The target was a bacterial DUF302 domain-containing protein.

Target sequence: MTLGAYGQPRYGITKTLDGVSMDQAVAAVTQALAAEGFGILSEIDVQSTLKQKIDVSIGGYRILGACSPALAHQALSAEPGIGLLMPCNVVVAEEPEGIVVSIVDPVALFEPLRRDDLREFAEQVRGQLTRAMDTL

Starting nanobody sequence: DVQLVESGGGLVQAGGSLRLSCAASGFTFSDYDVYWGRQAPGKGREWVSGITAKDDVPAYASSVKGRFTISRDNAKNTLYLQMNNLKPEDTALYYCAKLGPKGTWEQYWGQGTQVTVSS

This is the structural model for those sequences.
């Protein structure tokens, strides 16, 4: 079973890397995010889980949960329920063209909250994520 | 105590080369991915290159790919960065770094070594 193309989701910041493996891409994005103060708090290996649990084979697909302690504290202080929208998910996925690295766009994610202060905060976070992605 | 101590920086003309070293102590070096970052004056930190603990697999920022080579020597607890064809925009404080265990917010880096590339 194959998944359809990853695409360019409007709620994400997405880039395809040539000439790297899944493990190289995961390490690179992890280290690029660390330079902006983000740590990886969770990781899901979707490929292995689907094969193990339901005997379905897909290409590499990993979901990482990235978070910055200072930014998390700011967000939770402004909106305790915002934990439903955190951490920032990062997808690293295999495709024929290369390895997709895709990070949630926090501006798109926080838009339903309709709060100008959270939009400004989300724009700051998007700037940090974009800088990290641009180094890849 | 985790310590990372960079050396090998200096002043070099554009097109030149430098080799940076990072001496690591206070942790099992071979168990951790390690990486180089840099910070230019008045700018934020930027990832440069990393190398995995598993199989020593390197990765490079697009701005340095083809010019810089990362390597590690686990027997000497040392991380290296060979920088060739240096450009003025490579001028920065270069630091080596490691992350703490997965699921923690711990990040460790050294004081850095200055690289200055004159035109």
């Amino acid at each position: 079973m194959t998944l359809g193309a990853y695409g360019q989701p409007r709620y994400g910041i997405t880039k395809t890397l040539d000439g790297v493996s899944m493990d190289q891409a995961v390490a690179a994005v992890t280290q690029a995010l660390a330079a902006e103060g983000f740590g990886i708090l969770s990781e899901i290996d979707v490929q292995s889980t689907l094969k193990q649990k339901i005997d379905v084979s897909i290409g590499g697909y990993r979901i990482l949960g990235a978070c910055s302690p200072a930014l998390a504290h700011q967000a939770l202080s402004a909106e305790p329920g915002i934990g439903l929208l955190m951490p920032c998910n990062v997808v690293v996925a295999e495709e024929p063209e290369g390895i997709v690295v895709s990070i949630v766009d926090p501006v798109a994610l926080f838009e339903p909250l309709r709060r100008d202060d959270l939009r400004e905060f989300a724009e700051q976070v998007r700037g940090q994520l974009t800088r990290a992605m641009d180094t890849l | 105590d985790v310590q990372l101590v960079e050396s090998g920086g200096g002043l070099v003309q554009a097109g030149g080369s430098l080799r940076l070293s990072c001496a690591a102590s206070g942790f099992t070096f071979s168990d951790y991915d390690v990486y180089w970052g840099r910070q230019a004056p008045g700018k934020g930190r930027e990832w440069v290159s990393g190398i995995t603990a598993k199989d020593d697999v390197p990765a490079y920022a697009s701005s340095v790919k083809g010019r810089f080579t990362i390597s590690r020597d686990n027997a000497k607890n040392t991380l290296y960065l060979q920088m060739n064809n240096l450009k003025p925009e490579d001028t920065a404080l270069y630091y080596c770094a490691k992350l703490g265990p997965k699921g923690t917010w711990e990040q460790y880096w050294g004081q850095g070594t200055q690289v200055t590339v004159s035109s």

All structures and binding effects here were computed rather than measured, and may be mistaken.

The first step, I51V in CDR2, was predicted to leave binding about the same. The binder's Ile51 had no stable contact with the target, and the smaller valine only grazed target Gln31. The starting design remained the incumbent, the best so far and the base for the next mutation.

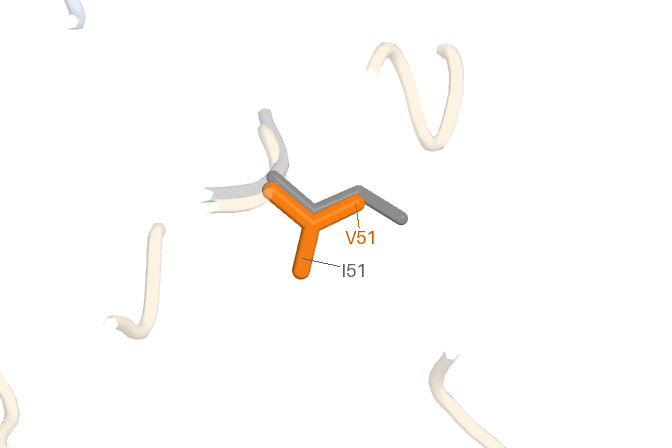
I51V is shown with the old side chain gray and the new one orange; target residues, blue in close-ups, are too distant to appear here. Throughout, dashed lines are the polar contacts of just the one model drawn; the discussion ignores those that don't recur across predictions.

K102G in CDR3 also had a neutral predicted effect and was not kept. Glycine gave up the salt bridge from Lys102 to target Glu43. Other contacts shifted both ways: binder Ala59 settled against target Ala27 and Ala28, for example, while binder Trp47 left target Leu136. Gains may have offset losses.

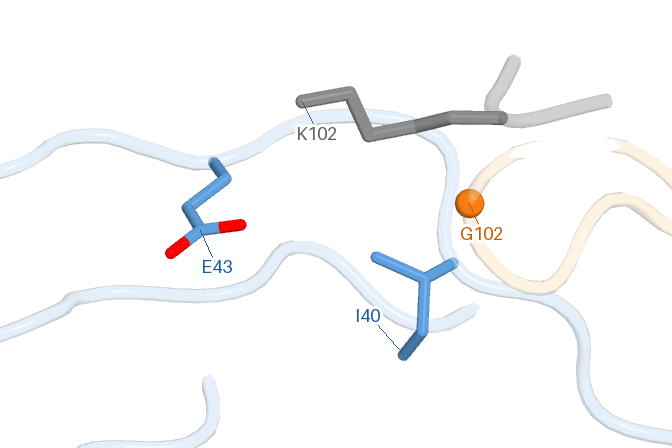
K102G is shown with target Ile40 and Glu43.

V57T+W105F was predicted to improve binding and became the incumbent. In CDR2, Thr57 rested against target Gln24 as valine had. In CDR3, Phe105 kept tryptophan's contacts with target Leu41, Cys67 and Pro69, and exchanged Ser68 for Gly39. A smaller ring may suit this largely nonpolar patch, but neither mutation can be credited alone.

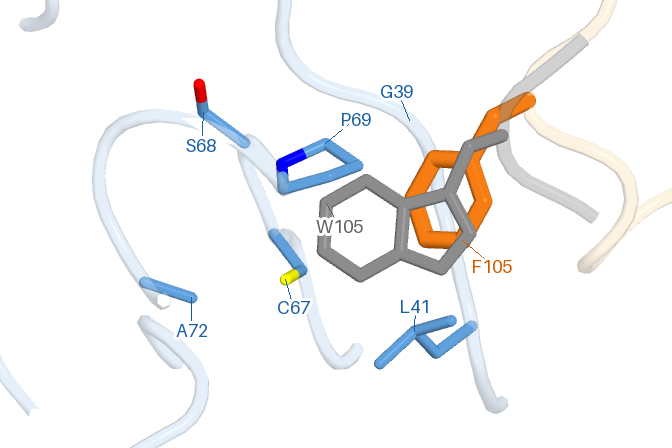
W105F is shown with target Gly39, Leu41, Cys67, Ser68, Pro69 and Ala72.

For D55R in CDR2, the predicted effect was positive, and the mutation was carried forward. Neither aspartate nor arginine made a lasting contact with the target. The charge reversal might have acted at a distance, but direct contacts did not explain the gain.

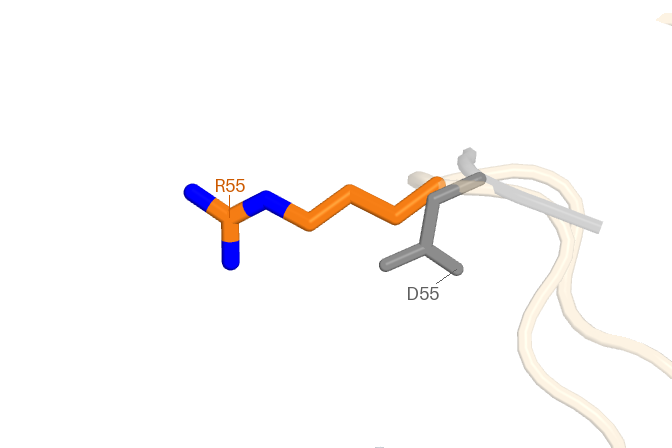
D55R is shown with no target residue near enough to draw.

V34S in CDR1 was predicted to impair binding severely and was discarded. Both side chains only brushed target Gln31, although binder Lys65 lost a hydrogen bond to the backbone of target Asp18. This position usually faces a nanobody's core, so a polar serine may have unsettled the structure beneath the interface.

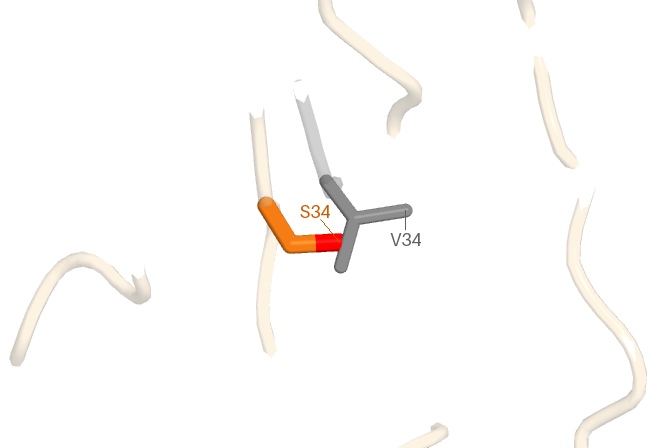
V34S appears without any nearby target residue.

Next came K54D in CDR2, which had a negative predicted effect and was dropped. Neither residue engaged the target steadily. Binder Arg55 gained a salt bridge to target Asp23, but the backbone of binder Pro58 lost its hydrogen bond to target Gln24, among other shifts. The cost appeared to be indirect.

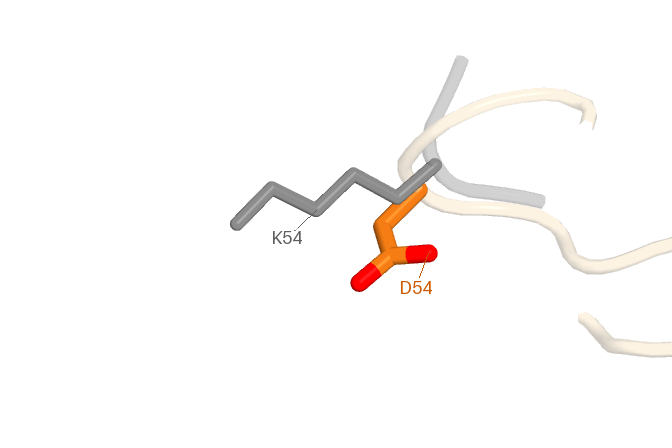
K54D is shown with the old binder laid onto the new pose and no target residue in range.

With K102H, the predicted effect was strongly negative, and the incumbent stood. In that incumbent, Lys102 lay against target Ile40, Leu41 and Ser42, whereas histidine scarcely reached Ile40. Since glycine had been tolerated in the starting design, lost packing alone seemed an incomplete explanation; the rigid, polar ring may have fitted poorly.

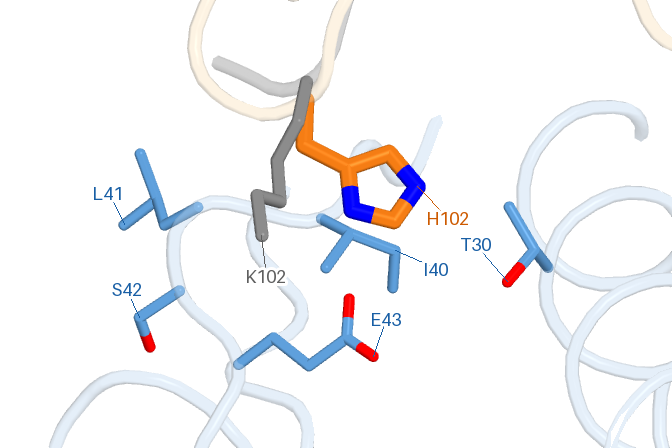
K102H is shown with target Thr30, Ile40, Leu41, Ser42 and Glu43.

G103M, one position along CDR3, was predicted to impair binding and was rejected. Gly103 had formed a backbone-to-backbone hydrogen bond with Ile40, in a target strand. Methionine lost that bond and leaned on target Leu41 instead, suggesting that a side chain hindered the close approach of the two backbones.

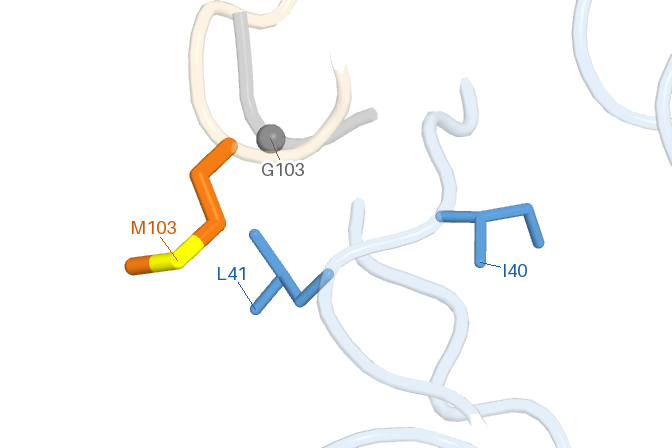
G103M is shown beside target Ile40 and Leu41.

K102I made little difference to predicted binding, so lysine stayed. Isoleucine covered the same target residues, Ile40, Leu41 and Ser42. Its hydrocarbon side chain could apparently stand in for the nonpolar stem of lysine, with no need for a charge.

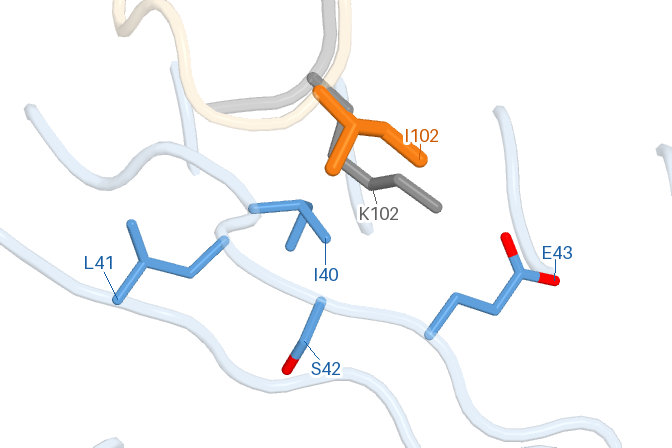
K102I is shown with target Ile40, Leu41, Ser42 and Glu43.

The step Q107I in CDR3 was predicted to impair binding greatly and was not adopted. Gln107 had both touched target Ala34 and hydrogen-bonded to its backbone. Isoleucine preserved the packing, but its side chain cannot form hydrogen bonds, which pointed to the glutamine amide as the valuable part.

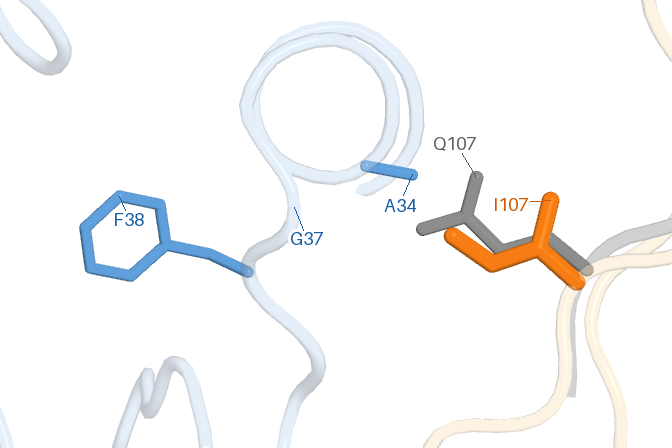
Q107I is shown with target Ala34, Gly37 and Phe38.

Y35D in CDR1 had a large negative predicted effect and was set aside. Tyr35 had rested against Gln31 on a target helix. With aspartate, the binder could not be placed reliably, so there were no new contacts to interpret. Replacing a broad ring with a short, charged group plausibly removed an important supporting surface.

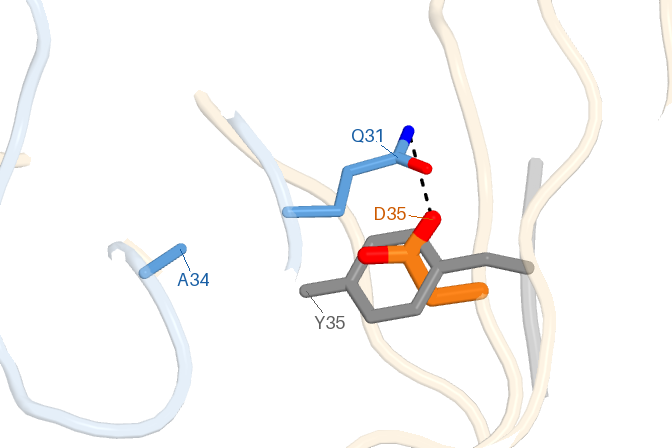
Y35D is shown with target Gln31 and Ala34.

G103R was predicted to impair binding sharply, and glycine was retained. Arginine kept the backbone bond to target Ile40 and added packing, a hydrogen bond to target Thr30 and a salt bridge to target Glu43, while binder Lys102 lost contact with Ile40. These mostly attractive contacts did not explain the result. Together with G103M, it suggested that the loop needed glycine's small size or flexibility.

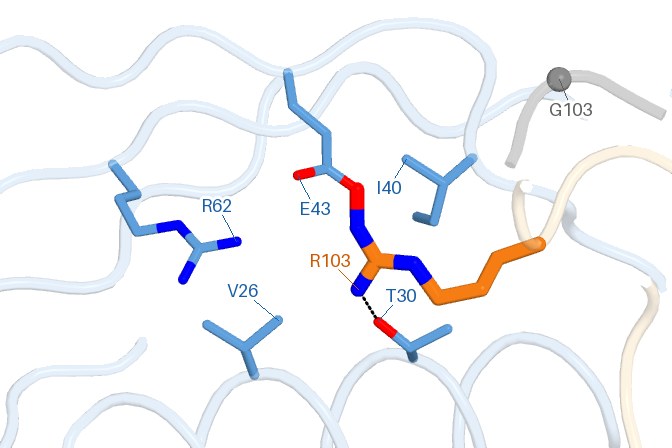
G103R is shown with target Val26, Thr30, Ile40, Glu43 and Arg62, the old binder laid onto the new pose.

P58I in CDR2 was predicted to improve binding and joined the incumbent. Like proline, isoleucine hydrogen-bonded to target Gln24 through its backbone. The differences lay elsewhere: binder Tyr35 gained packing against target Ala34 and Ala35 and a hydrogen bond to the latter's backbone, while binder Lys65, Leu99 and Lys102 lost contacts. Removing proline's constraint may have let the binder sit better against the helix.

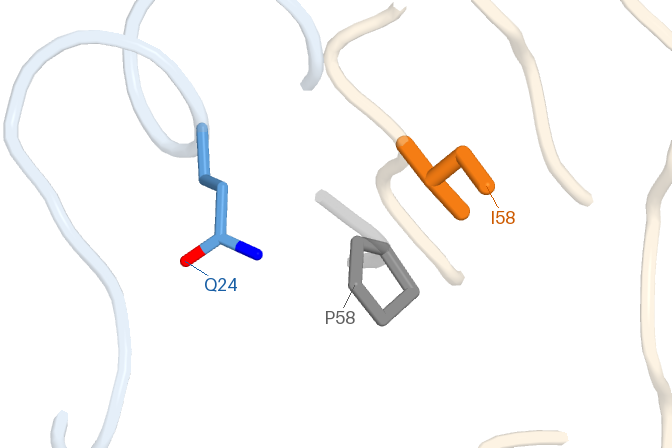
P58I is shown beside target Gln24.

D31E+D56G left predicted binding essentially unchanged and was not carried forward. These CDR1 and CDR2 positions had no persistent target contact before or after, consistent with their lying outside the interface.

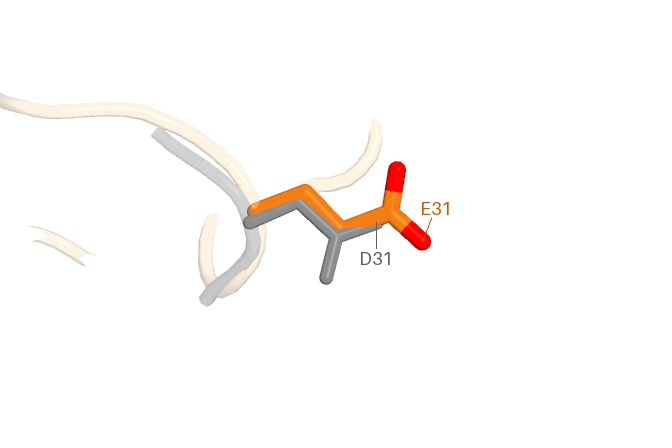
D31E is shown with no target residue close enough to include.

For F105M, the predicted effect was neutral, and phenylalanine stayed. Methionine kept the contacts with target Leu41, Cys67 and Pro69 and also reached Gly39. This patch seemed to accept nonpolar bulk whether or not it was aromatic.

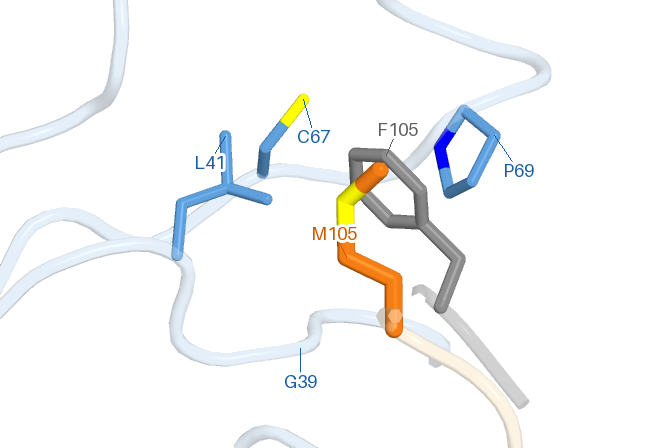
F105M is shown with target Gly39, Leu41, Cys67 and Pro69.

G50S in CDR2 was predicted to impair binding heavily and was discarded. The backbone of Gly50 had hydrogen-bonded to target Gln31, whereas serine merely pressed against it. Binder Trp47 also lost its hydrogen bond to Gln31, and binder Tyr35 lost its hold on target Ala35. Even a small side chain appeared to crowd this network.

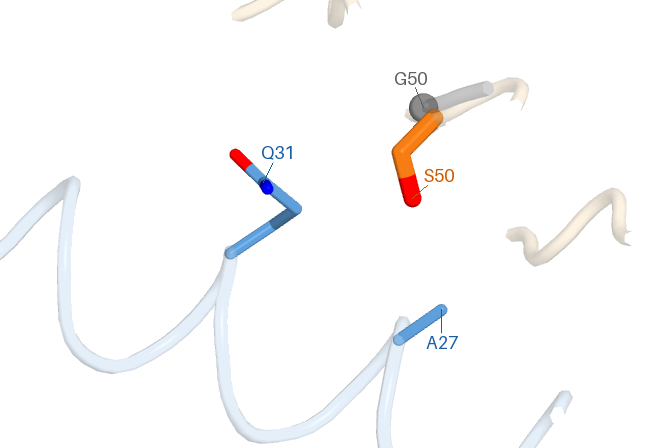
G50S is shown with target Ala27 and Gln31.

The predicted effect of Y35R+G50Y was strongly negative, leaving the incumbent in place. Binder Arg35 hydrogen-bonded to target Gln31 but lacked tyrosine's packing along the helix. Binder Tyr50 lay against target Ala27 and Gln31 without glycine's backbone bond, and binder Trp47 switched its hydrogen bond from Gln31 to target Thr135. Either mutation, or both, could have been responsible.

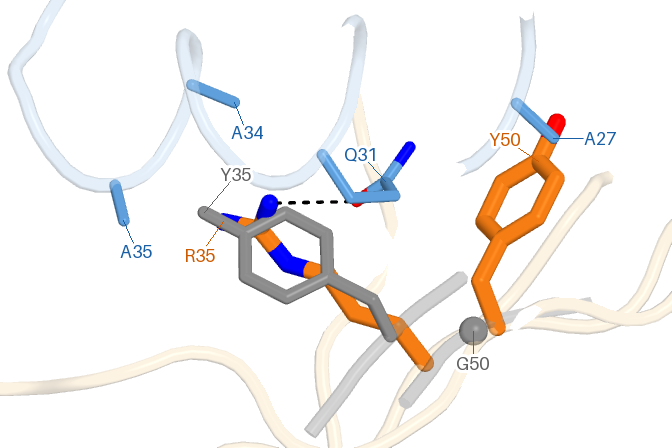
Y35R+G50Y is shown with target Ala27, Gln31, Ala34 and Ala35.

K102L was predicted neither to improve nor to impair binding appreciably, and was not kept. In this incumbent, Lys102 formed a salt bridge with target Glu43. Leucine replaced it with packing against target Ile40 and Leu41, apparently an even trade.

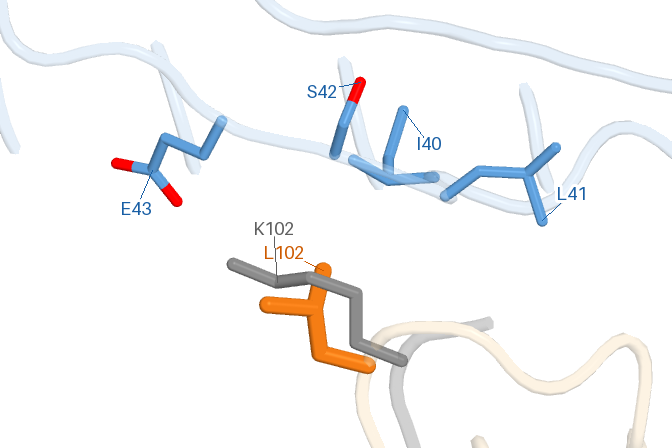
K102L is shown with target Ile40, Leu41, Ser42 and Glu43.

The best design overall carried D55R+V57T+P58I+W105F. It was predicted to bind far better than the starting nanobody, and its interface was modelled with confidence.

Final sequence: DVQLVESGGGLVQAGGSLRLSCAASGFTFSDYDVYWGRQAPGKGREWVSGITAKRDTIAYASSVKGRFTISRDNAKNTLYLQMNNLKPEDTALYYCAKLGPKGTFEQYWGQGTQVTVSS

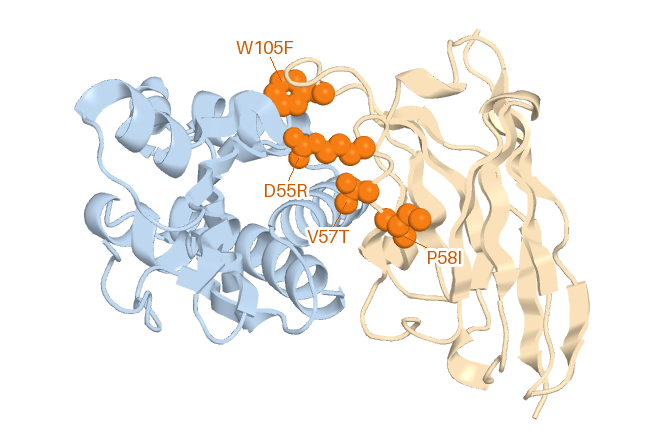
The final complex is shown with the target pale blue, the binder pale orange and the side chains that differ from the start as orange spheres.

Against this target, the predictions favored a binder that fitted closely around the helix bearing Gln31. On the binder, that meant aromatic Tyr35 and Trp47 for packing and hydrogen bonding, glycine at position 50 to leave room, and the Gln107 amide to reach the backbone of target Ala34. Framework residues Glu46, Ala61 and Ser62 also met target Thr135, although they, like Trp47, were never varied.

Near the target's strands, the predictions favored glycine at binder position 103, paired with the backbone of target Ile40, and a sizeable nonpolar residue such as phenylalanine or methionine at 105. Binder position 102 accepted lysine, isoleucine, leucine or glycine. In CDR2, the preferred residues were Lys54, Arg55 and Ile58, probably for indirect reasons, while Thr57 was tested only alongside Phe105.

The mutations to avoid, by these predictions, were added side chains at binder positions 50 and 103, histidine at 102, aspartate at 54, serine at 34, and loss of the Tyr35 ring or Gln107 amide. New side-chain contacts, even salt bridges, did not guarantee better predicted binding.